# Tuning a minibinder against the UPF0102 protein EQY75_00460

The target, UPF0102 protein EQY75_00460 from Flavobacteriaceae: MKVQQELGKIGEDMAVEWLRNKGYSIMERNFRFGKAEIDILAEKEGILAVVEVKMRRRGYLGVLADAVSLKQRNRIIRAADHYVLANDLDVEVRFDVILLLHENQKFNLEHLKAAFSHYHQ

The starting design, a 90-residue minibinder: MSALDKLIENLRKALERVAKGEEDATNVKYEVRFIVVDFLEETEGGERFPPDLQSYIKKVLNAPDMTPERAQRKFEDFLKLVEEYRRRQQ

One side of the site is a target helix near Met1, where nonpolar Val3, Leu7, Ile10 and Met14 lie among charged Glu6, Lys9, Asp13 and Glu17. On the other side, target strands carry Met55, Arg57, His102, Lys106 and Phe107, with Gln105 in a loop. The binder lays helix 2 across both sides, while helices 1 and 3 touch the edges.

All structures and outcomes here come from computation, and none from measurement. Each round makes one substitution in the current lead, the best binder design so far.

## The flanking helices

Round 1. Is the effect of K13S on predicted affinity positive, negative, or null?

Prediction: Null. Lys13, on binder helix 1, only grazes target Gln105, and the shorter serine has no stable contact with the target. So faint a touch seems to contribute little. The starting design remains the current lead.

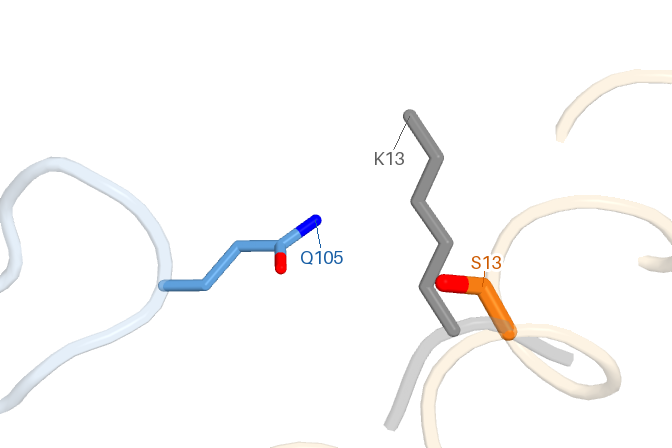
K13S is shown beside target Gln105, with the old side chain in gray, the new one in orange and the target residue in blue. These views use one predicted model apiece and draw its polar contacts as dashes; only those that persist from model to model count as bonds in the text.

Round 2. Does K58E compromise modelled binding relative to the current lead?

Prediction: No, it's an improvement, and K58E is carried forward. Neither lysine nor glutamate at this helix 3 position makes a lasting contact with the target, and nearby binder Leu61 stops touching target Glu6. The contacts do not explain the gain, although reversing a charge might act through longer-range electrostatics.

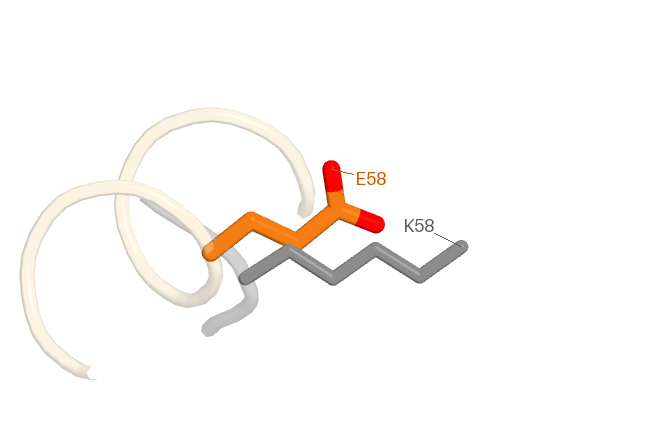
K58E is shown with no target residue close enough to be drawn.

## Helix 2 at positions 30 and 31

Round 3. After E31Y, how well is the design expected to bind?

Prediction: Probably far less well than before. Glu31, on binder helix 2, hydrogen-bonds to target His102 and rests against both His102 and Gln105. Tyrosine lies against target Gln105, Lys106 and Phe107 instead, while binder Arg17 trades a hydrogen bond to Gln105 for simple packing. The ring's new contacts appear to be a poor exchange for the polar ones lost.

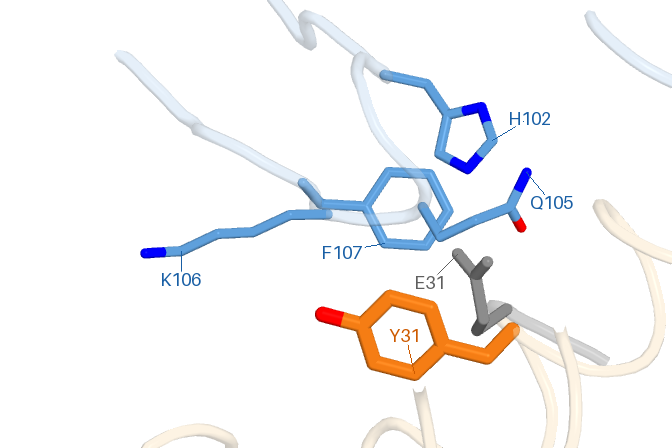
E31Y is shown with target His102, Gln105, Lys106 and Phe107.

Round 4. How should Y30A rank against the current lead in computed binding?

Prediction: Far below it. Binder Tyr30 spreads over target Ile10, Asp13, Met14, Glu17 and Phe107, and hydrogen-bonds to Glu17. Alanine reaches only Met14 and Phe107. A methyl group cannot cover the same surface or supply that bond, which probably accounts for the drop.

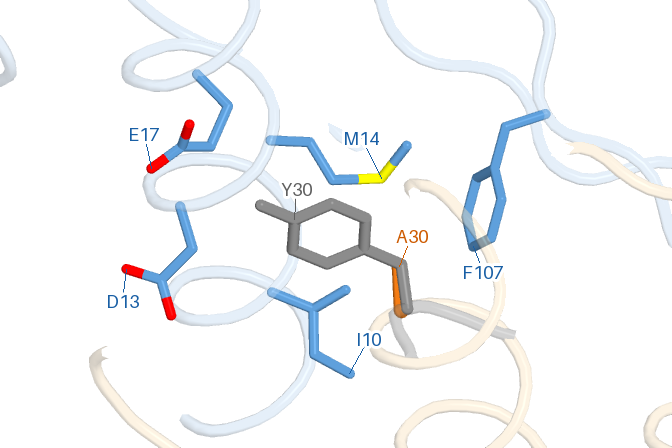
Y30A is shown with target Ile10, Asp13, Met14, Glu17 and Phe107.

Round 5. Is the predicted effect of Y30F on affinity positive, negative, or null?

Prediction: Strongly negative. Phenylalanine keeps the ring of binder Tyr30 and most of its packing, but loses the hydrogen bond to target Glu17 and the contact with Ile10. Binder Phe34 picks up Ile10, while binder Leu40 leaves target Met1. Since only a hydroxyl is removed, its bond to Glu17 looks like an important part of what tyrosine offers.

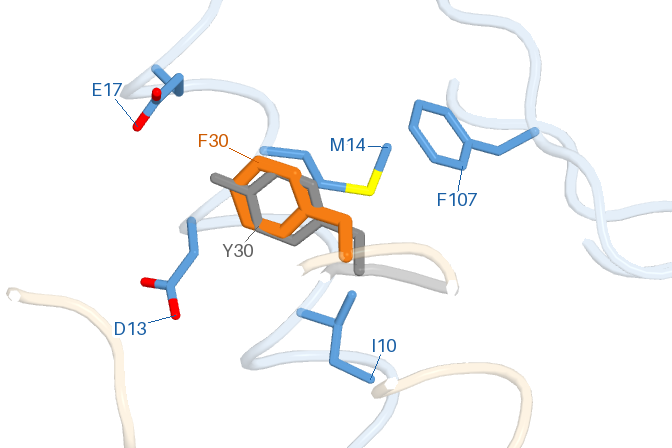
Y30F is shown among target Ile10, Asp13, Met14, Glu17 and Phe107.

Round 6. Does E31S compromise expected binding compared with the current lead?

Prediction: Yes, severely. Serine gives up the hydrogen bond and packing that binder Glu31 makes with target His102, and merely brushes Gln105 and Phe107. Further along the helix, binder Phe34 gains target Ile10 and Met55, while binder Val37 loses target Val3 and Glu6. Small serine and large tyrosine both lose His102, suggesting that this position needs glutamate's reach and its ability to accept a hydrogen bond.

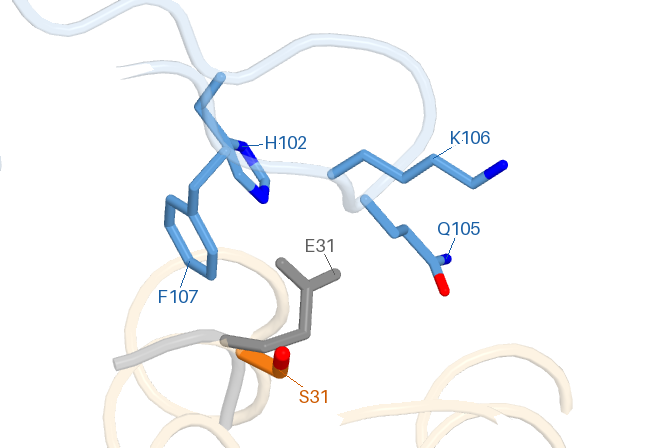
E31S is shown with target His102, Gln105, Lys106 and Phe107.

## From the target's Gln105 loop to Leu7 and Arg57

Round 7. With R17S in place, how well is the design predicted to bind?

Prediction: Probably about as well as before. Arg17, on binder helix 1, hydrogen-bonds to target Gln105, including its backbone, whereas serine has no persistent contact. Such bonds at the rim may be worth little because water can readily replace them. The current lead keeps arginine.

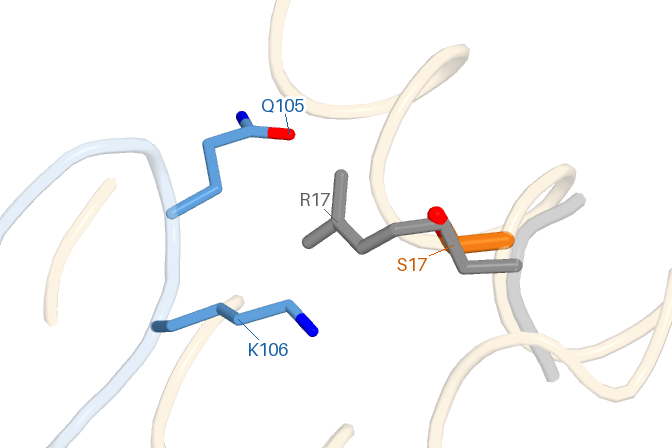
R17S is shown beside target Gln105 and Lys106.

Round 8. Where does V37I rank against the current lead in modelled binding?

Prediction: Far below it. Val37, on binder helix 2, sits against target Val3, Glu6 and Leu7. Isoleucine retains these and adds Ile10, so lost contacts cannot explain the result. One possibility is that the extra carbon crowds a place where the helices already fit closely.

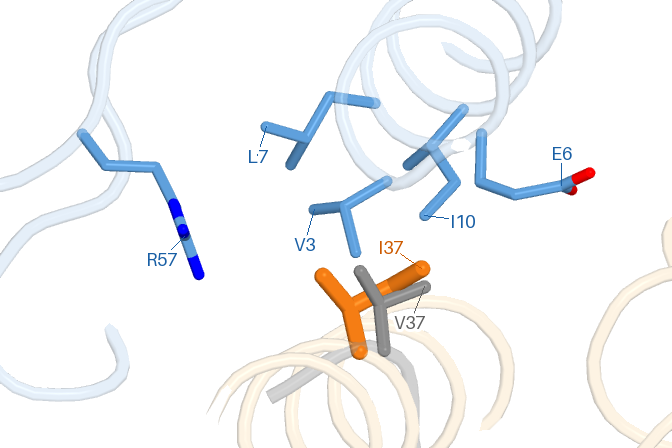
V37I is shown with target Val3, Glu6, Leu7, Ile10 and Arg57.

Round 9. Does D38E have a positive, negative, or null effect on computed affinity?

Prediction: Positive, and D38E joins K58E in the current lead. Both aspartate and glutamate at this helix 2 position form a salt bridge with target Arg57. With glutamate, binder Phe34 also reaches target Met55. The longer side chain may let the charges pair more comfortably while the neighbouring ring settles against the strands.

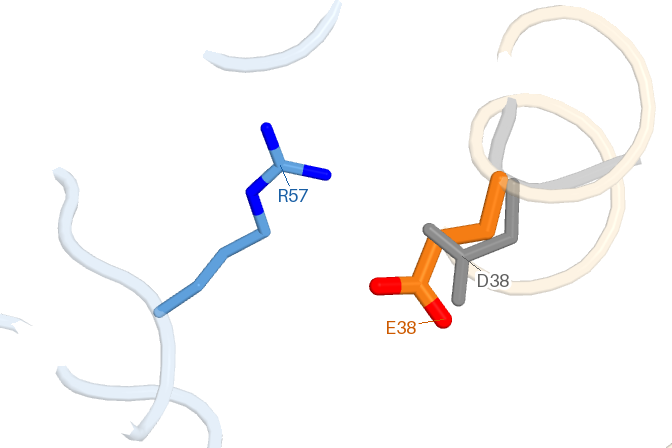
D38E is shown beside target Arg57.

Round 10. Relative to the current lead, does E41M compromise predicted binding?

Prediction: Yes, by a wide margin. Glu41, on binder helix 2, touches target Val3 and forms a salt bridge with Arg57. Methionine touches both but has no charge to pair with the arginine. Binder Glu38 also loses its bridge to Arg57, and binder Phe34 loses target Met55. Nonpolar contact apparently cannot replace the pair of acids around this positive charge.

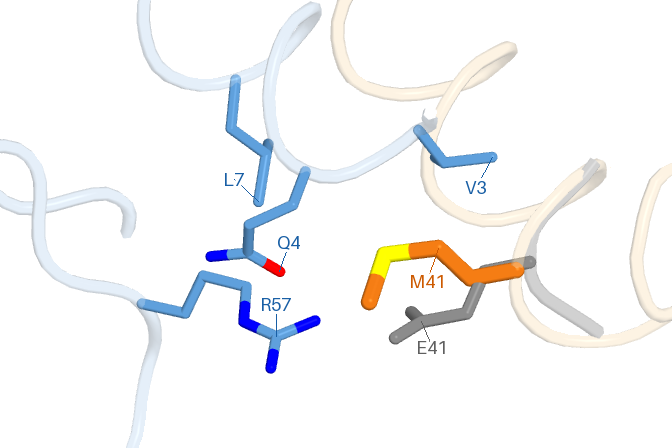
E41M is shown with target Val3, Gln4, Leu7 and Arg57.

Round 11. After F34H, how well is the design expected to bind?

Prediction: Probably far less well than before. Binder Phe34 occupies the middle of the site, against target Leu7, Met55, Arg57, His102 and Phe107. The histidine variant cannot be placed reliably on the target, so its contacts are unknown. A smaller, more polar ring plausibly suits this largely nonpolar hollow poorly.

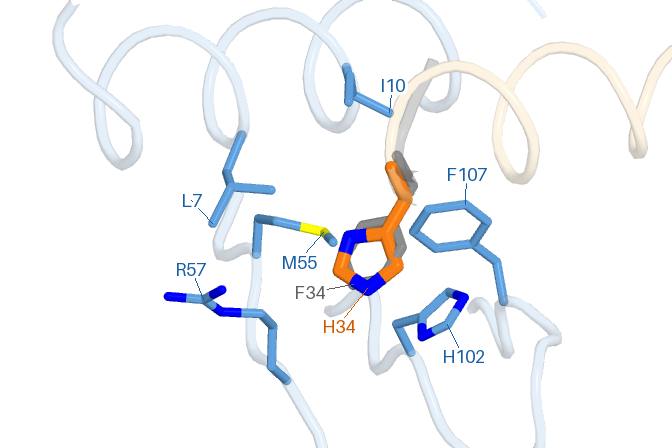
The F34H variant is laid onto the earlier design's pose, with target Leu7, Ile10, Met55, Arg57, His102 and Phe107.

## Helix 1, the connecting loop and helix 2

Round 12. How should R17S rank in predicted binding against the current lead, which now carries D38E?

Prediction: Level with it. Serine again removes the hydrogen bonds from binder Arg17 to target Gln105 and offers no stable contact in their place. The same result in a second background supports the view that these bonds are dispensable. The substitution is not kept.

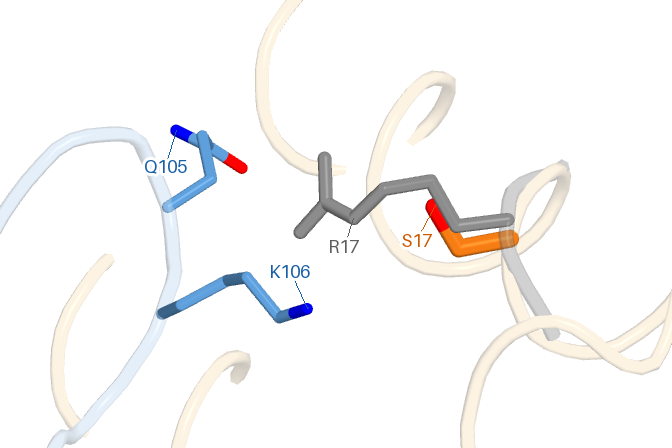
R17S is shown with target Gln105 and Lys106.

Round 13. Is the effect of E22P on modelled affinity positive, negative, or null?

Prediction: Null. Binder position 22 lies in the loop between helices 1 and 2, where neither glutamate nor proline holds a contact with the target. Proline restricts the backbone and removes a charge, and the loop seems to tolerate both changes. The current lead stands.

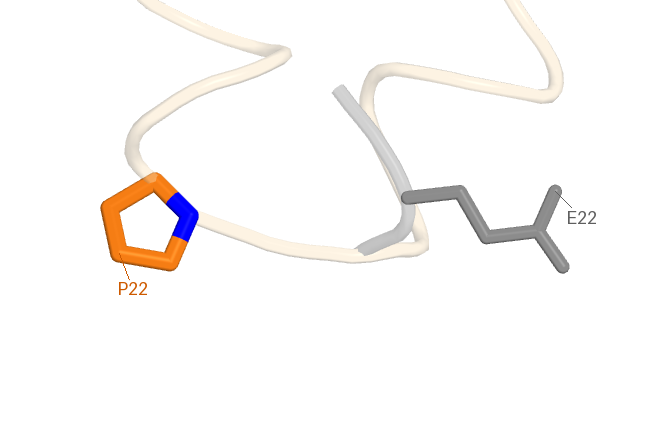
E22P is shown with the old binder laid onto the new pose and no target residue near enough to draw.

Round 14. Does V37G compromise computed binding relative to the current lead?

Prediction: Yes, greatly. Where binder Val37 meets target Val3, Glu6 and Leu7, glycine only skims Val3. Binder Phe34 loses target Met55 and Arg57, and binder Glu41 loses its salt bridge, although binder Leu61 regains target Glu6. Glycine probably leaves a gap and may loosen the helix. Taken with V37I, this suggests a narrow tolerance for size at position 37.

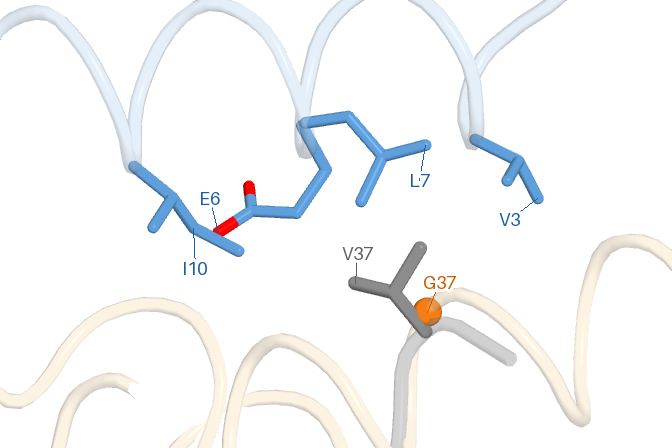
V37G is shown with target Val3, Glu6, Leu7 and Ile10.

Round 15. After E31Y in the background containing D38E, how well is the design predicted to bind?

Prediction: Probably much less well than the current lead. The hydrogen bond from binder Glu31 to target His102 disappears again, and this time tyrosine makes only glancing contact with Phe107. Binder Tyr30 also loses target Ile10 and Phe107, and binder Phe34 loses target Met55. The bulky ring may disturb its aromatic neighbours, but the loss of His102 is what all the position 31 variants share.

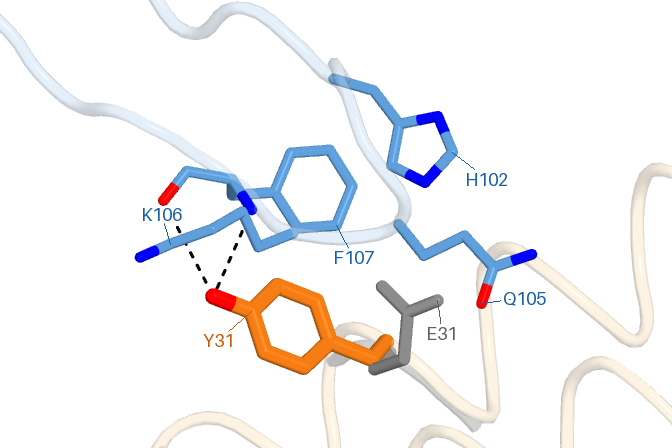
E31Y is shown among target His102, Gln105, Lys106 and Phe107.

Round 16. How does E22D rank against the current lead in expected binding?

Prediction: About level with it, so binder Glu22 stays. Aspartate keeps the negative charge on a shorter side chain, and neither residue engages the target consistently. As with proline, the interface seems insensitive to the change at this loop position.

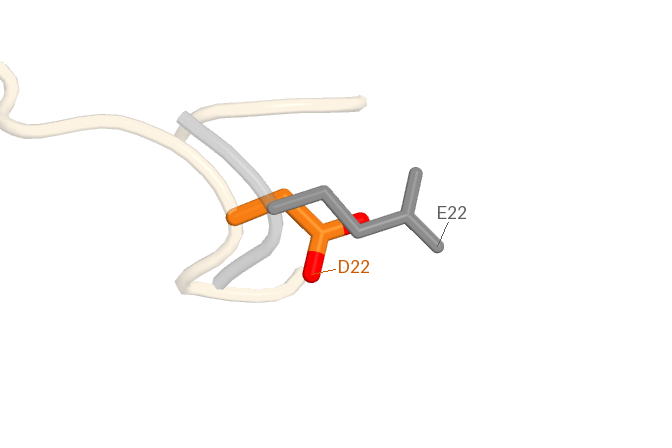
E22D is shown with no target residue near enough to appear.

Round 17. Is the predicted effect of R17I on affinity positive, negative, or null?

Prediction: Null. Isoleucine cannot make the side-chain hydrogen bonds that binder Arg17 forms with target Gln105, and it finds no lasting contact of its own. Binder Lys13 now leans on Gln105. Both a small polar residue and a branched nonpolar one are tolerated, which suggests that position 17 bears little load. The current lead is unchanged.

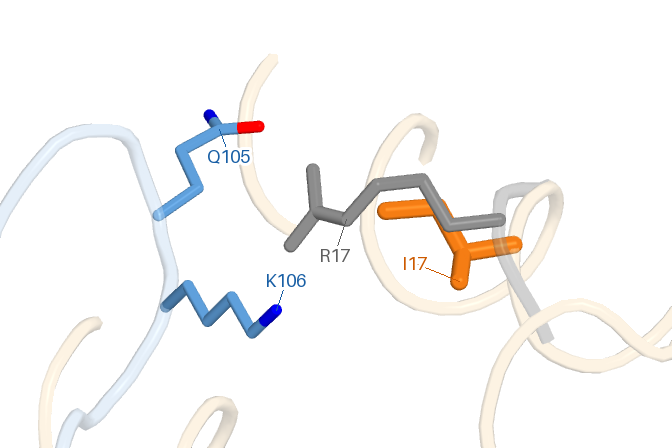
R17I is shown beside target Gln105 and Lys106.

Round 18. Does V28L compromise modelled binding compared with the current lead?

Prediction: No, it improves it, and V28L is carried forward with K58E and D38E. Although position 28 is on binder helix 2, neither valine nor leucine stays in contact with the target. Binder Arg17 loses its bond to the backbone of target Gln105, and binder Val37 loses target Val3, neither of which explains a gain. Leucine favors helices more than valine does, so it may steady the binding helix or improve packing within the binder.

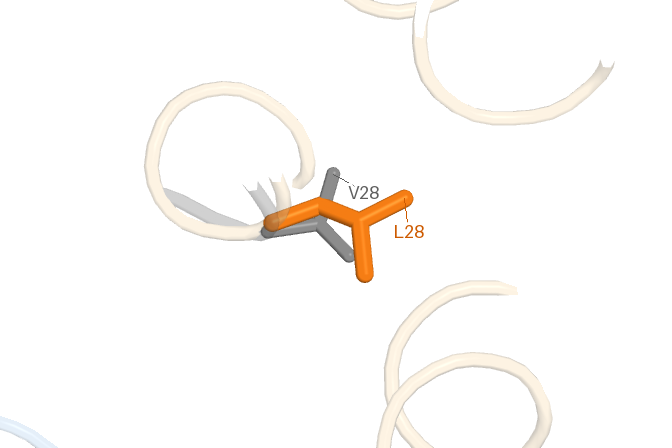
V28L is shown with no target residue close enough to be drawn.

Round 19. After E23D, how well is the design expected to bind?

Prediction: Probably about as well as before. Glu23, in the binder loop, has only a fleeting contact with target Lys106, and the same holds for aspartate. The charge is conserved and neither acid forms a firm pair, which likely explains the lack of change. The substitution is not kept.

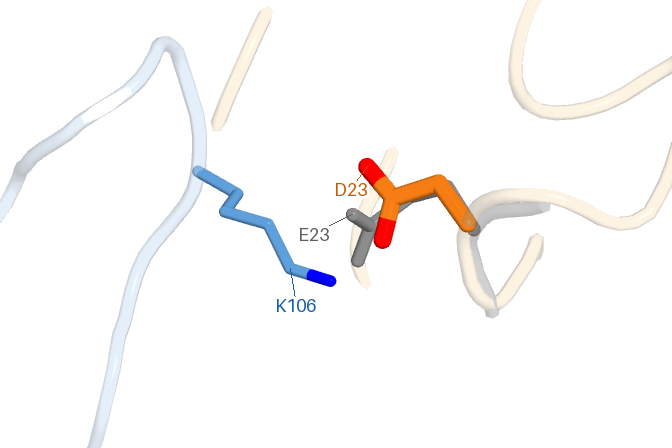
E23D is shown beside target Lys106.

## The whole interface

The best design overall carries K58E, D38E and V28L. It ranks far above the starting design in predicted binding, and its interface is modelled with confidence.

Its sequence: MSALDKLIENLRKALERVAKGEEDATNLKYEVRFIVVEFLEETEGGERFPPDLQSYIEKVLNAPDMTPERAQRKFEDFLKLVEEYRRRQQ

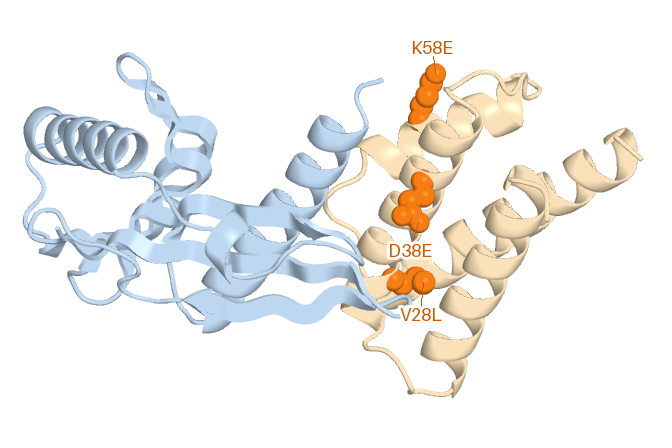
The whole final complex shows the target in pale blue and the binder in pale orange, with the side chains changed by V28L, D38E and K58E as orange spheres.

What does this target want from a binder?

The predictions favor an interface carried by binder helix 2, with a closely fitted nonpolar centre. Phenylalanine at position 34 spans the target's helix and strands, and valine at 37 fits against target Glu6 and Leu7. Position 30 favors tyrosine, whose ring covers the patch around target Met14 and Phe107 while its hydroxyl bonds to Glu17.

Around that centre, the predictions favor specific polar partners: glutamate at binder position 31 for target His102, and glutamates at 38 and 41 for target Arg57. The final model also pairs binder Lys29 with target Glu17 and binder Arg33 with target Asp13, though no round tests them.

Binder positions 13, 17, 22 and 23 tolerate the substitutions tried, while leucine at 28 and glutamate at 58 are favored without any stable target contact. The predictions argue against removing the ring or hydroxyl at 30, putting serine or tyrosine at 31, using histidine at 34, enlarging or removing the side chain at 37, and exchanging the acid at 41 for methionine.